# Nanobody mutations against a bacterial coiled-coil protein

The target was a bacterial coiled coil domain-containing protein, possibly just one domain of it, and the binder was a 125-residue nanobody.

Target sequence: MTEKRDAYVDKFKAELDRLNAKISEMEAKARSATADAKIKYENELTQLRQKRDEAKKKLDEVRDSSGDAWQDLKGGFERSWESFSTAVGKAVERFK

Starting nanobody: QVQLVESGGGSVQAGGSLRLSCAASGYTDLIITMGWFRQAPGKEREGVAALLTRFGETYYADSVKGRFTVSLDNAKNTVYLQMNSLKPEDTALYYCAAALAPGSNPLEPEKYSYWGQGTQVTVSA

The predicted pose of the binder on its target:
Amino acid sequence: MTEKRDAYVDKFKAELDRLNAKISEMEAKARSATADAKIKYENELTQLRQKRDEAKKKLDEVRDSSGDAWQDLKGGFERSWESFSTAVGKAVERFK
Amino acid sequence: QVQLVESGGGSVQAGGSLRLSCAASGYTDLIITMGWFRQAPGKEREGVAALLTRFGETYYADSVKGRFTVSLDNAKNTVYLQMNSLKPEDTALYYCAAALAPGSNPLEPEKYSYWGQGTQVTVSA
């Protein structure tokens, strides 16, 4: 029970770190952009950070739950994760 | 965008084998789940096999267990479905699908956001 929850959380903590590294790469590109492009990049980065923070909050709620409650919390996390990962994928293409 | 292209479909006699391939492109390293689905004429699309790409877990419909194997080649971003001991009941249009998040049942088609065009498998008696 707790072991399965902990394994689930550990897998997605690792995935969160991987997607954060992609955000960091995009932050570096934004620093070298023209003024006009920089405004668009920073707006997108702000949205990415907000989506990341929401997914992280939901993952922490899964981690901090007890008993079988974490199964009920997975749905909210998975929706937040899909929103975050989709936004990262779209942003990676724009920052190329 | 994730783009999926199936290949390997065809006609085979009962008892034969086919190997389907699904090449993924786009932001493939964001994929969490890949699945194979099939739809026969007049039937609903059904899950056949699925793989959690970064976690190594596989899942199969009861009707194909022991006969079909799903696998992933990370270097080629390609998922395979090895279909052995084929039966006429396996005749269908086979689809590859991908999801960027896990779901409670990886064989549910509604959990998948990206779909291939389908490849026809025909098994004659």
């Amino acid at each position: 029970m707790t072991e399965k929850r902990d394994a689930y959380v550990d897998k997605f903590k690792a995935e969160l770190d991987r997607l954060n590294a992609k955000i960091s790469e995009m932050e570096a590109k934004a620093r070298s952009a023209t003024a006009d492009a920089k405004i668009k990049y920073e707006n997108e980065l702000t949205q990415l950070r907000q989506k990341r923070d929401e997914a992280k909050k939901k993952l922490d709620e899964v981690r901090d739950s007890s008993g079988d409650a974490w199964q009920d919390l997975k749905g909210g996390f998975e929706r937040s994760w899909e929103s975050f990962s989709t936004a990262v994928g779209k942003a990676v293409e724009r920052f190329k | 965008q994730v783009q999926l292209v199936e290949s390997g479909g065809g006609s085979v006699q009962a008892g034969g084998s086919l190997r389907l391939s699904c090449a993924a492109s786009g932001y493939t390293d964001l994929i969490i789940t890949m699945g194979w689905f099939r739809q026969a004429p007049g039937k609903e699309r059904e899950g056949v096999a699925a793989l959690l790409t970064r976690f190594g877990e596989t899942y199969y419909a009861d009707s194909v267990k022991g006969r079909f194997t799903v696998s992933l080649d990370n270097a080629k971003n390609t998922v395979y479905l090895q279909m052995n001991s084929l039966k006429p009941e396996d005749t269908a249009l086979y689809y590859c699908a991908a999801a960027l998040a896990p779901g409670s049942n990886p064989l549910e088609p509604e959990k998948y956001s990206y779909w291939g065009q389908g490849t026809q498998v025909t098994v004659s008696a």

The site lay on two helical stretches of the target, Y8 to K22 and K74 to E93, where charged side chains surround F12, L19 and W81. Numbering is sequential along each chain, not by an antibody scheme. All structures and binding outcomes here came from computation, not experiment. Each mutant was built on, and compared with, the best design so far, called the working design.

## The CDR1 and CDR3 loops

The first mutant combined Y27W in CDR1 with A99K in CDR3. Y27 had rested against target G89 and E93, while A99 had no steady contact. The predicted consequence was greatly strengthened binding, and this became the working design. W27 extended over target T86 and K90 as well and hydrogen-bonded to E93. K99 made no steady contact, so the larger ring was the likelier contributor, though the pair was not separated here.

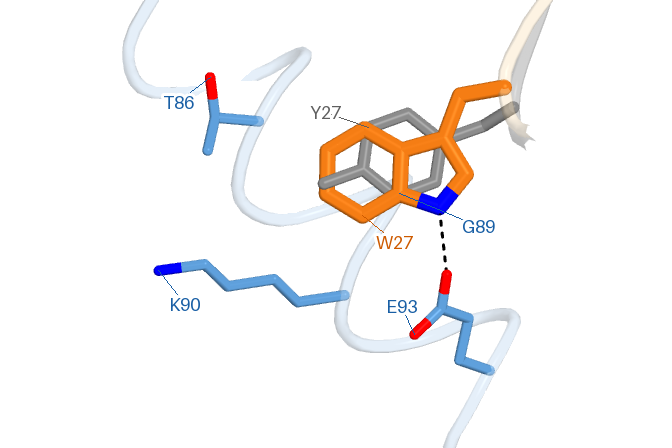
Y27W beside target T86, G89, K90 and E93, with the old side chain gray, the new one orange and target residues blue. These views use one predicted model apiece and draw its polar contacts as dashes; the text goes by what most predictions agree on, which may be fewer bonds.

A101Y and P102W came together in CDR3, where A101 had touched target E82 and P102 had touched Y8, F12 and E78. The pair lowered predicted affinity sharply. Y101 added target S85 and T86, but W102 traded Y8 and E78 for K11, and binder F55 lost target F12. The bulky rings may have crowded the interface.

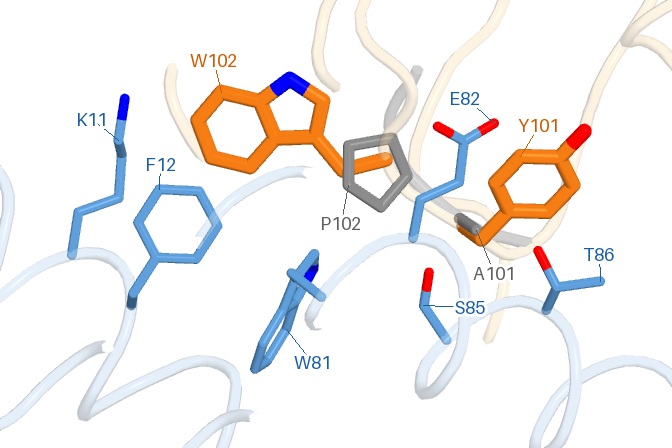
A101Y and P102W near target K11, F12, E82, S85 and T86, with the old binder laid onto the new pose.

I32P replaced a CDR1 side chain lying against target F12 and E15. With proline in place, modelled binding fell steeply. No reliable complex emerged, perhaps because proline shortened the reach toward F12 and constrained the backbone.

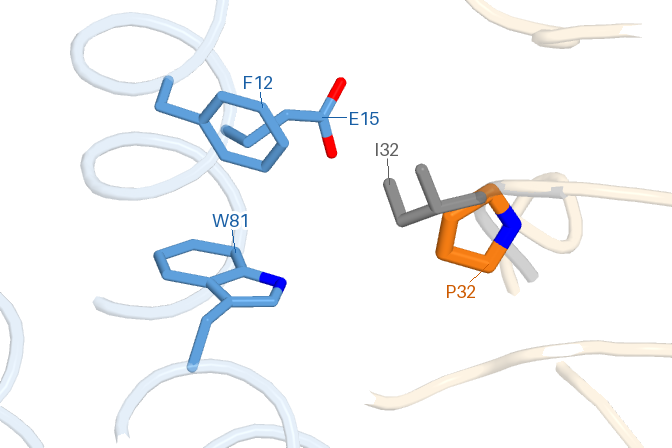
I32P near target F12, E15 and W81, with the mutant laid onto the earlier design's pose.

D29S changed a residue that had a salt bridge to target K22 and a backbone hydrogen bond to R18. Predicted association was strongly disfavored relative to the working design. S29 kept the backbone bond but lost the salt bridge, suggesting that this basic patch needed a negative partner.

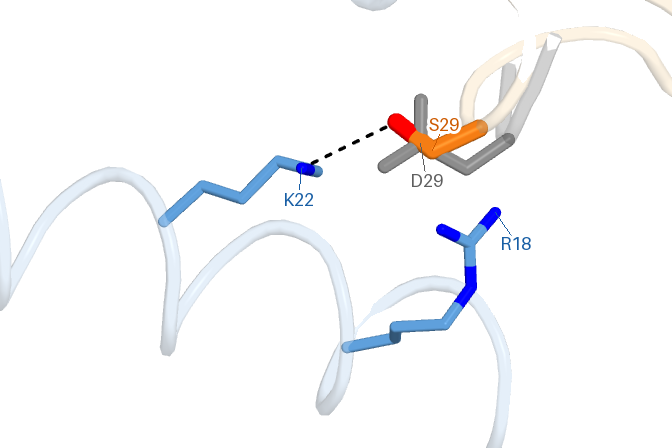
D29S beside target R18 and K22.

## Around target F12 and the opposite helix

F55N in CDR2 was paired with P102W. F55 had covered target K11, F12 and E15, and P102 had met Y8, F12 and E78. As a result, much predicted affinity was lost. The binder could not be placed with confidence. Both mutations altered the packing around target F12, and either could have been responsible.

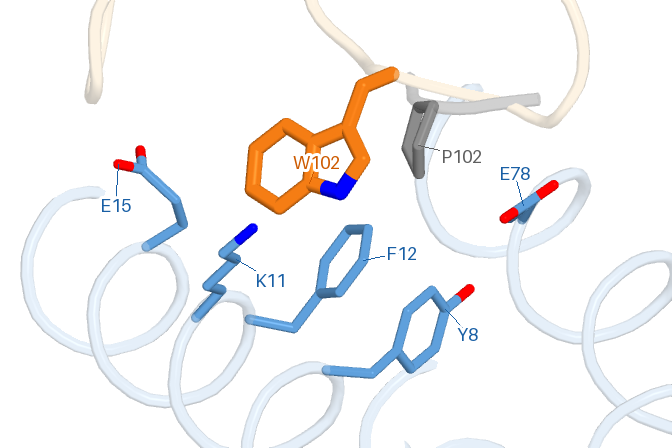
P102W near target Y8, K11, F12, E15 and E78.

W27F and L100D followed. W27 had spanned target T86, G89, K90 and E93, while L100 had leaned on S85 and made backbone hydrogen bonds to W81 and S85. Affinity was estimated to be far below that of the working design. The pose was uncertain. Phenylalanine lacks tryptophan's hydrogen-bond donor, and aspartate brought charge to a nonpolar position, so both were plausible causes.

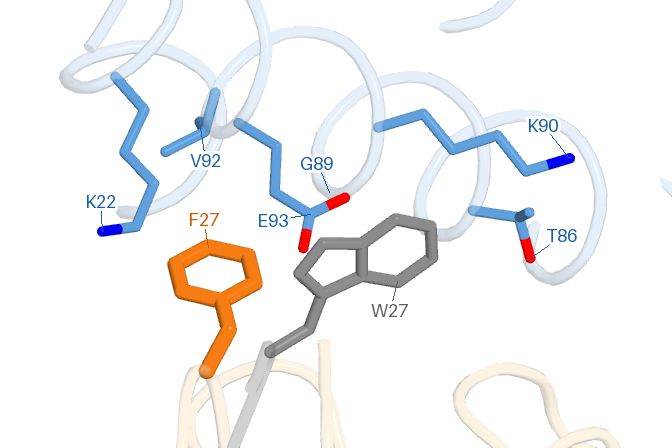
W27F near target T86, G89, K90 and E93.

F55I on its own changed the residue covering target K11, F12 and E15. The computed consequence was much weaker binding. No dependable pose was found, suggesting that a branched hydrophobic side chain could not stand in for the flat ring.

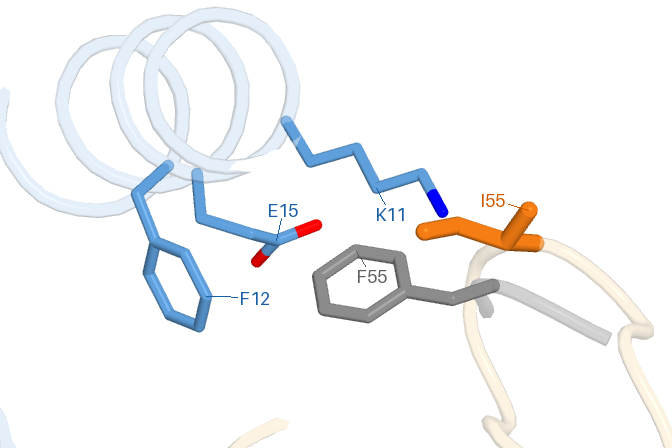
F55I near target K11, F12 and E15.

F55Q put an amide against the same target residues. It cut predicted affinity substantially. Q55 touched only K11, having lost F12 and E15. Together with the isoleucine result, this pointed to aromatic packing on target F12 as the likely role of F55.

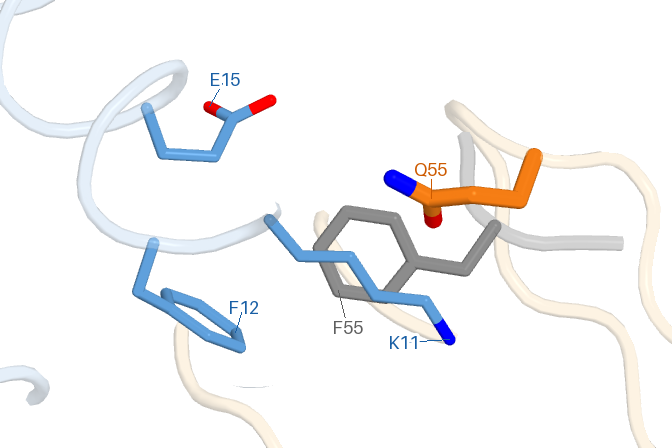
F55Q beside target K11, F12 and E15.

E57Q, also in CDR2, neutralized a glutamate that had formed a salt bridge with target K11. With glutamine there, expected binding dropped a long way. The model gave no trustworthy placement. Since the two side chains are similar in shape, the missing charge was the probable cause.

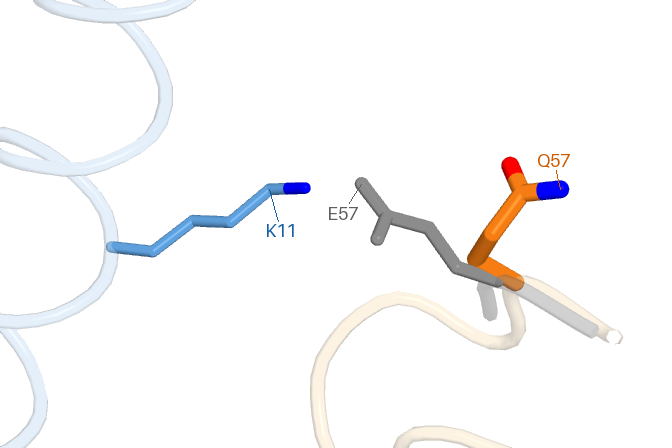
E57Q near target K11, with the mutant laid onto the earlier design's pose.

L100Q altered the CDR3 residue that lay against target S85 and bonded through its backbone to W81 and S85. Modelled association was heavily disfavored relative to the working design. No clear pose remained. Glutamine could in principle make the same backbone bonds, so leucine's nonpolar bulk may have held the loop in place.

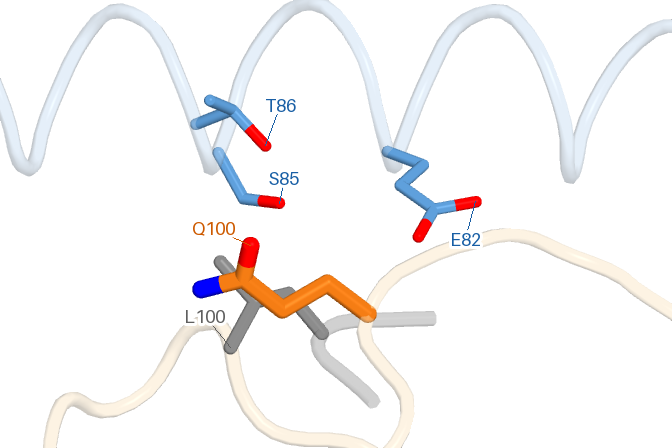
L100Q near target E82, S85 and T86, with the mutant laid onto the earlier design's pose.

## Around target E15 and R18

I32F was combined with R54L. I32 had touched target F12 and E15, and R54 in CDR2 had formed a salt bridge with E15 while sitting near the like-charged R18. A large share of predicted affinity was lost. The complex could not be modelled reliably. Losing the salt bridge may have contributed, but the two effects could not be separated.

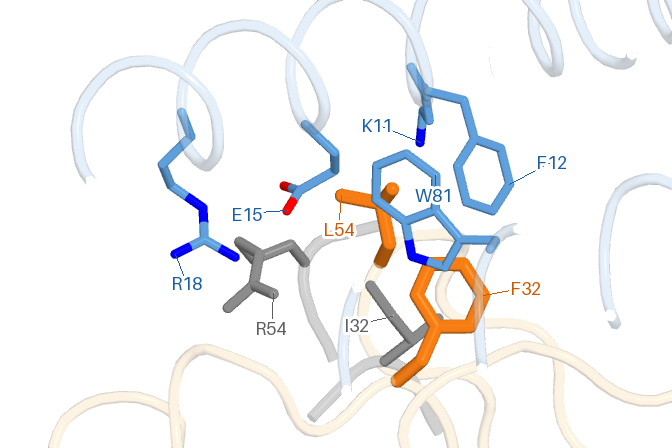
I32F and R54L near target F12, E15, R18 and W81.

I32Y alone placed a phenol where isoleucine had met target F12 and E15. Affinity was estimated to be higher than that of the working design, and the mutation was carried forward. Y32 kept those contacts, reached target W81, and hydrogen-bonded to E15, R18 and W81. A ring with a polar tip apparently suited this partly aromatic, partly charged spot between the helices.

Elsewhere, binder D29 and K99 gained salt bridges to target R18 and E82, respectively, and binder L30 met target L19. Binder E57 lost its bridge to target K11, so that pairing was evidently dispensable in this arrangement.

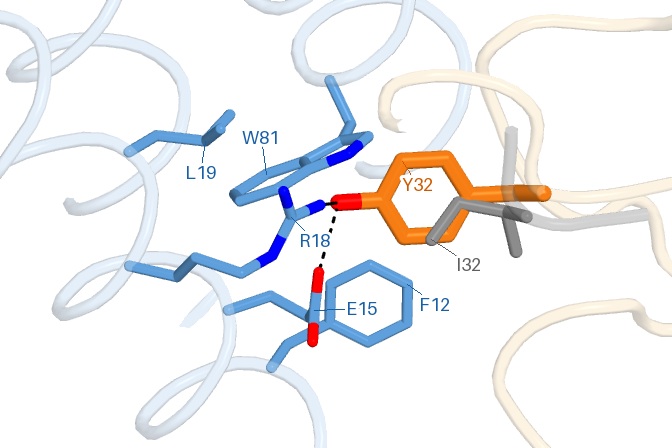
I32Y among target F12, E15, R18, L19 and W81.

R54G removed the side chain that touched target E15 and formed a salt bridge with it. The predicted consequence was severely weakened binding. No convincing pose was obtained. The pairing with E15 probably outweighed any repulsion from target R18, although glycine may also have loosened the loop.

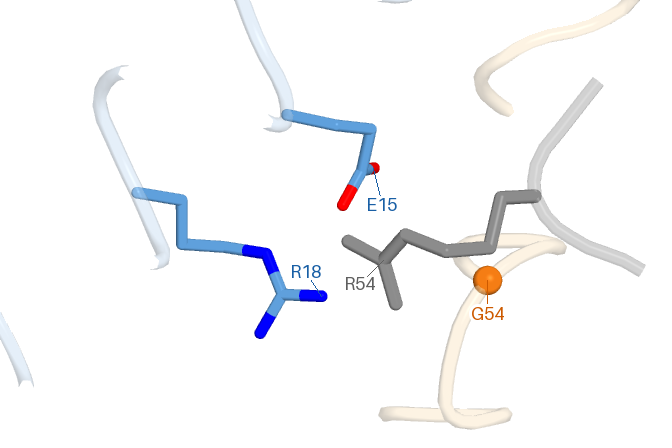
R54G near target E15 and R18.

## CDR1 against the target helices

W27Y restored the original tyrosine where tryptophan had covered target T86, G89, K90 and E93. It lowered computed affinity greatly. Y27 touched only E93, without the hydrogen bond. Binder L30 shifted from target L19 to G89, binder Y32 lost target F12, and the bridge from binder K99 to target E82 disappeared. This single reversal supported a role for tryptophan itself, perhaps in seating the whole loop.

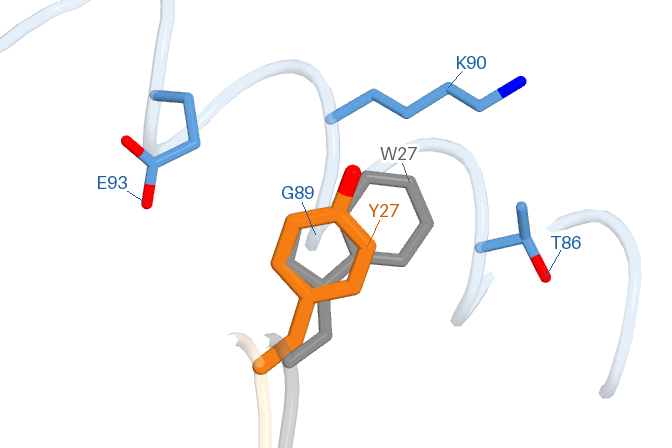
W27Y beside target T86, G89, K90 and E93.

W27R offered a positive charge to the same target patch, including the hydrogen-bond partner E93. With arginine in place, predicted binding fell sharply. The binder had no well-defined placement. Arginine might have paired with E93, but it lacks the broad ring that could lie over the exposed helix backbone at G89, and target K90 may have repelled it.

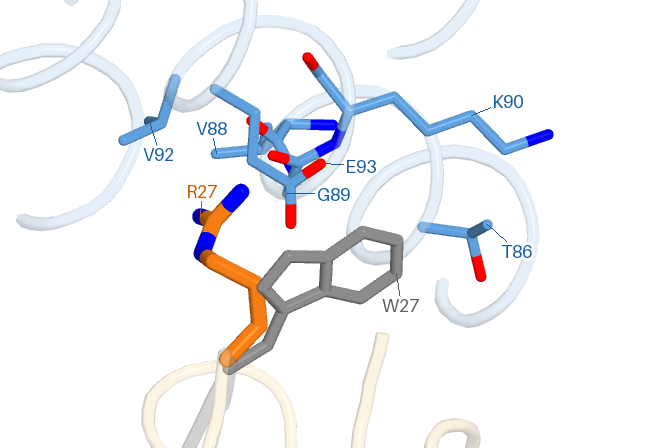
W27R near target T86, G89, K90 and E93, with the mutant laid onto the earlier design's pose.

Y32H shortened the side chain that touched target F12, E15 and W81 and hydrogen-bonded to E15, R18 and W81. Predicted association was much less favorable than for the working design. H32 retained only F12, probably because it could not reach the polar partners. The contacts that binder D29, L30 and K99 had gained with Y32 vanished. Binder E57 regained target K11 and W27 bonded to the backbone of target G89, evidently without compensating.

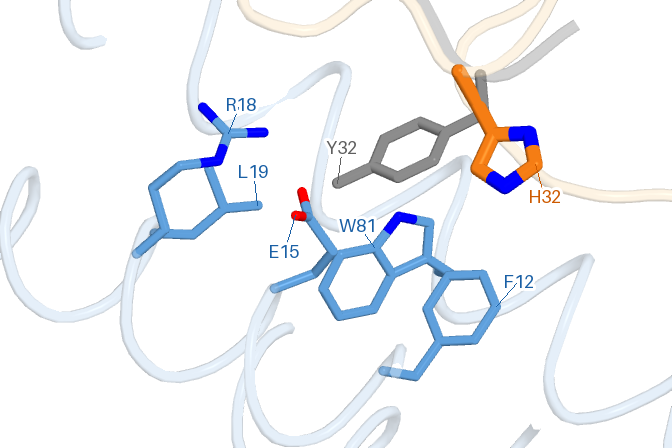
Y32H among target F12, E15, R18, L19 and W81.

## CDR3 near target E78 and E82

A101N changed a small residue tucked against target W81 and E82. Much of the modelled affinity was lost as a result. N101 hydrogen-bonded to target E82, and binder S104 made a backbone bond to target E78. However, the contact with W81 disappeared, as did those from binder Y32, K99 and P102 to target F12, E82 and E78, respectively. The new bonds seemed to come at the cost of a close fit.

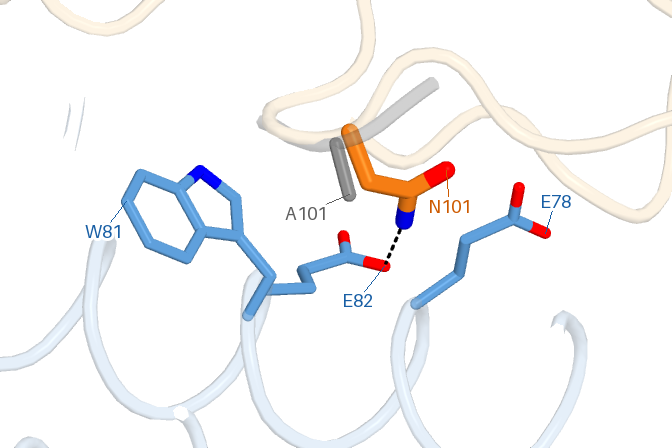
A101N beside target E78, W81 and E82.

G103T added a side chain to a residue that only grazed target E78. Affinity was estimated to be higher than that of the working design, and the mutation was kept. T103 still made only marginal contact with E78, and binder S113 lost its hydrogen bond to target E82. The contacts did not explain the gain, though threonine may have stiffened the loop.

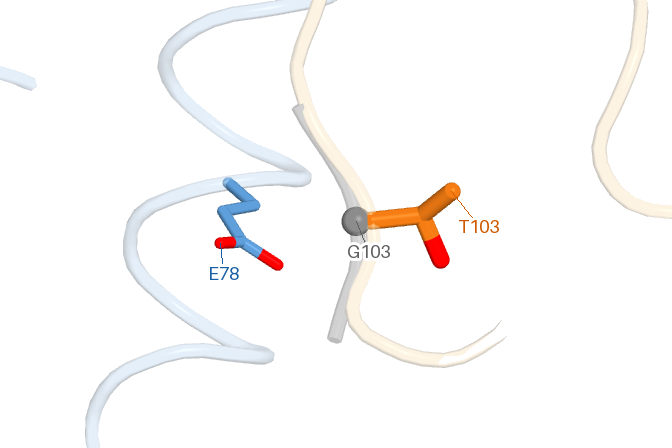
G103T beside target E78.

## The resulting interface

The best design carried Y27W, I32Y, A99K and G103T. It was predicted to bind far better than the starting nanobody, with a confidently modelled interface.

Final nanobody: QVQLVESGGGSVQAGGSLRLSCAASGWTDLIYTMGWFRQAPGKEREGVAALLTRFGETYYADSVKGRFTVSLDNAKNTVYLQMNSLKPEDTALYYCAAKLAPTSNPLEPEKYSYWGQGTQVTVSA

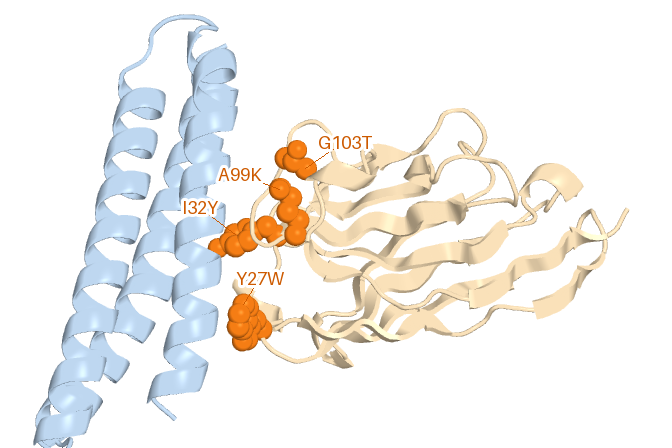
The whole final complex, with the target pale blue, the binder pale orange and side chains that differ from the start as orange spheres.

The predictions favored aromatic residues matched to their surroundings: binder W27 over target G89, K90 and E93, F55 against target K11 and F12, and Y32 bonding to target E15, R18 and W81. They also favored opposite charges, with binder D29 facing target R18 and K22, and R54 facing target E15. Binder K99 paired with target E82 but was never tested alone. In CDR3, they favored nonpolar L100 along target S85 and T86, compact A101 and P102 near target E82 and F12, and threonine over glycine at 103.

The changes to avoid, by these predictions, were smaller or nonaromatic replacements for binder W27, Y32 and F55, loss of charge at 29, 54 or (at least before I32Y) 57, polar amides at 100 and 101, and bulky rings at 101 and 102 together.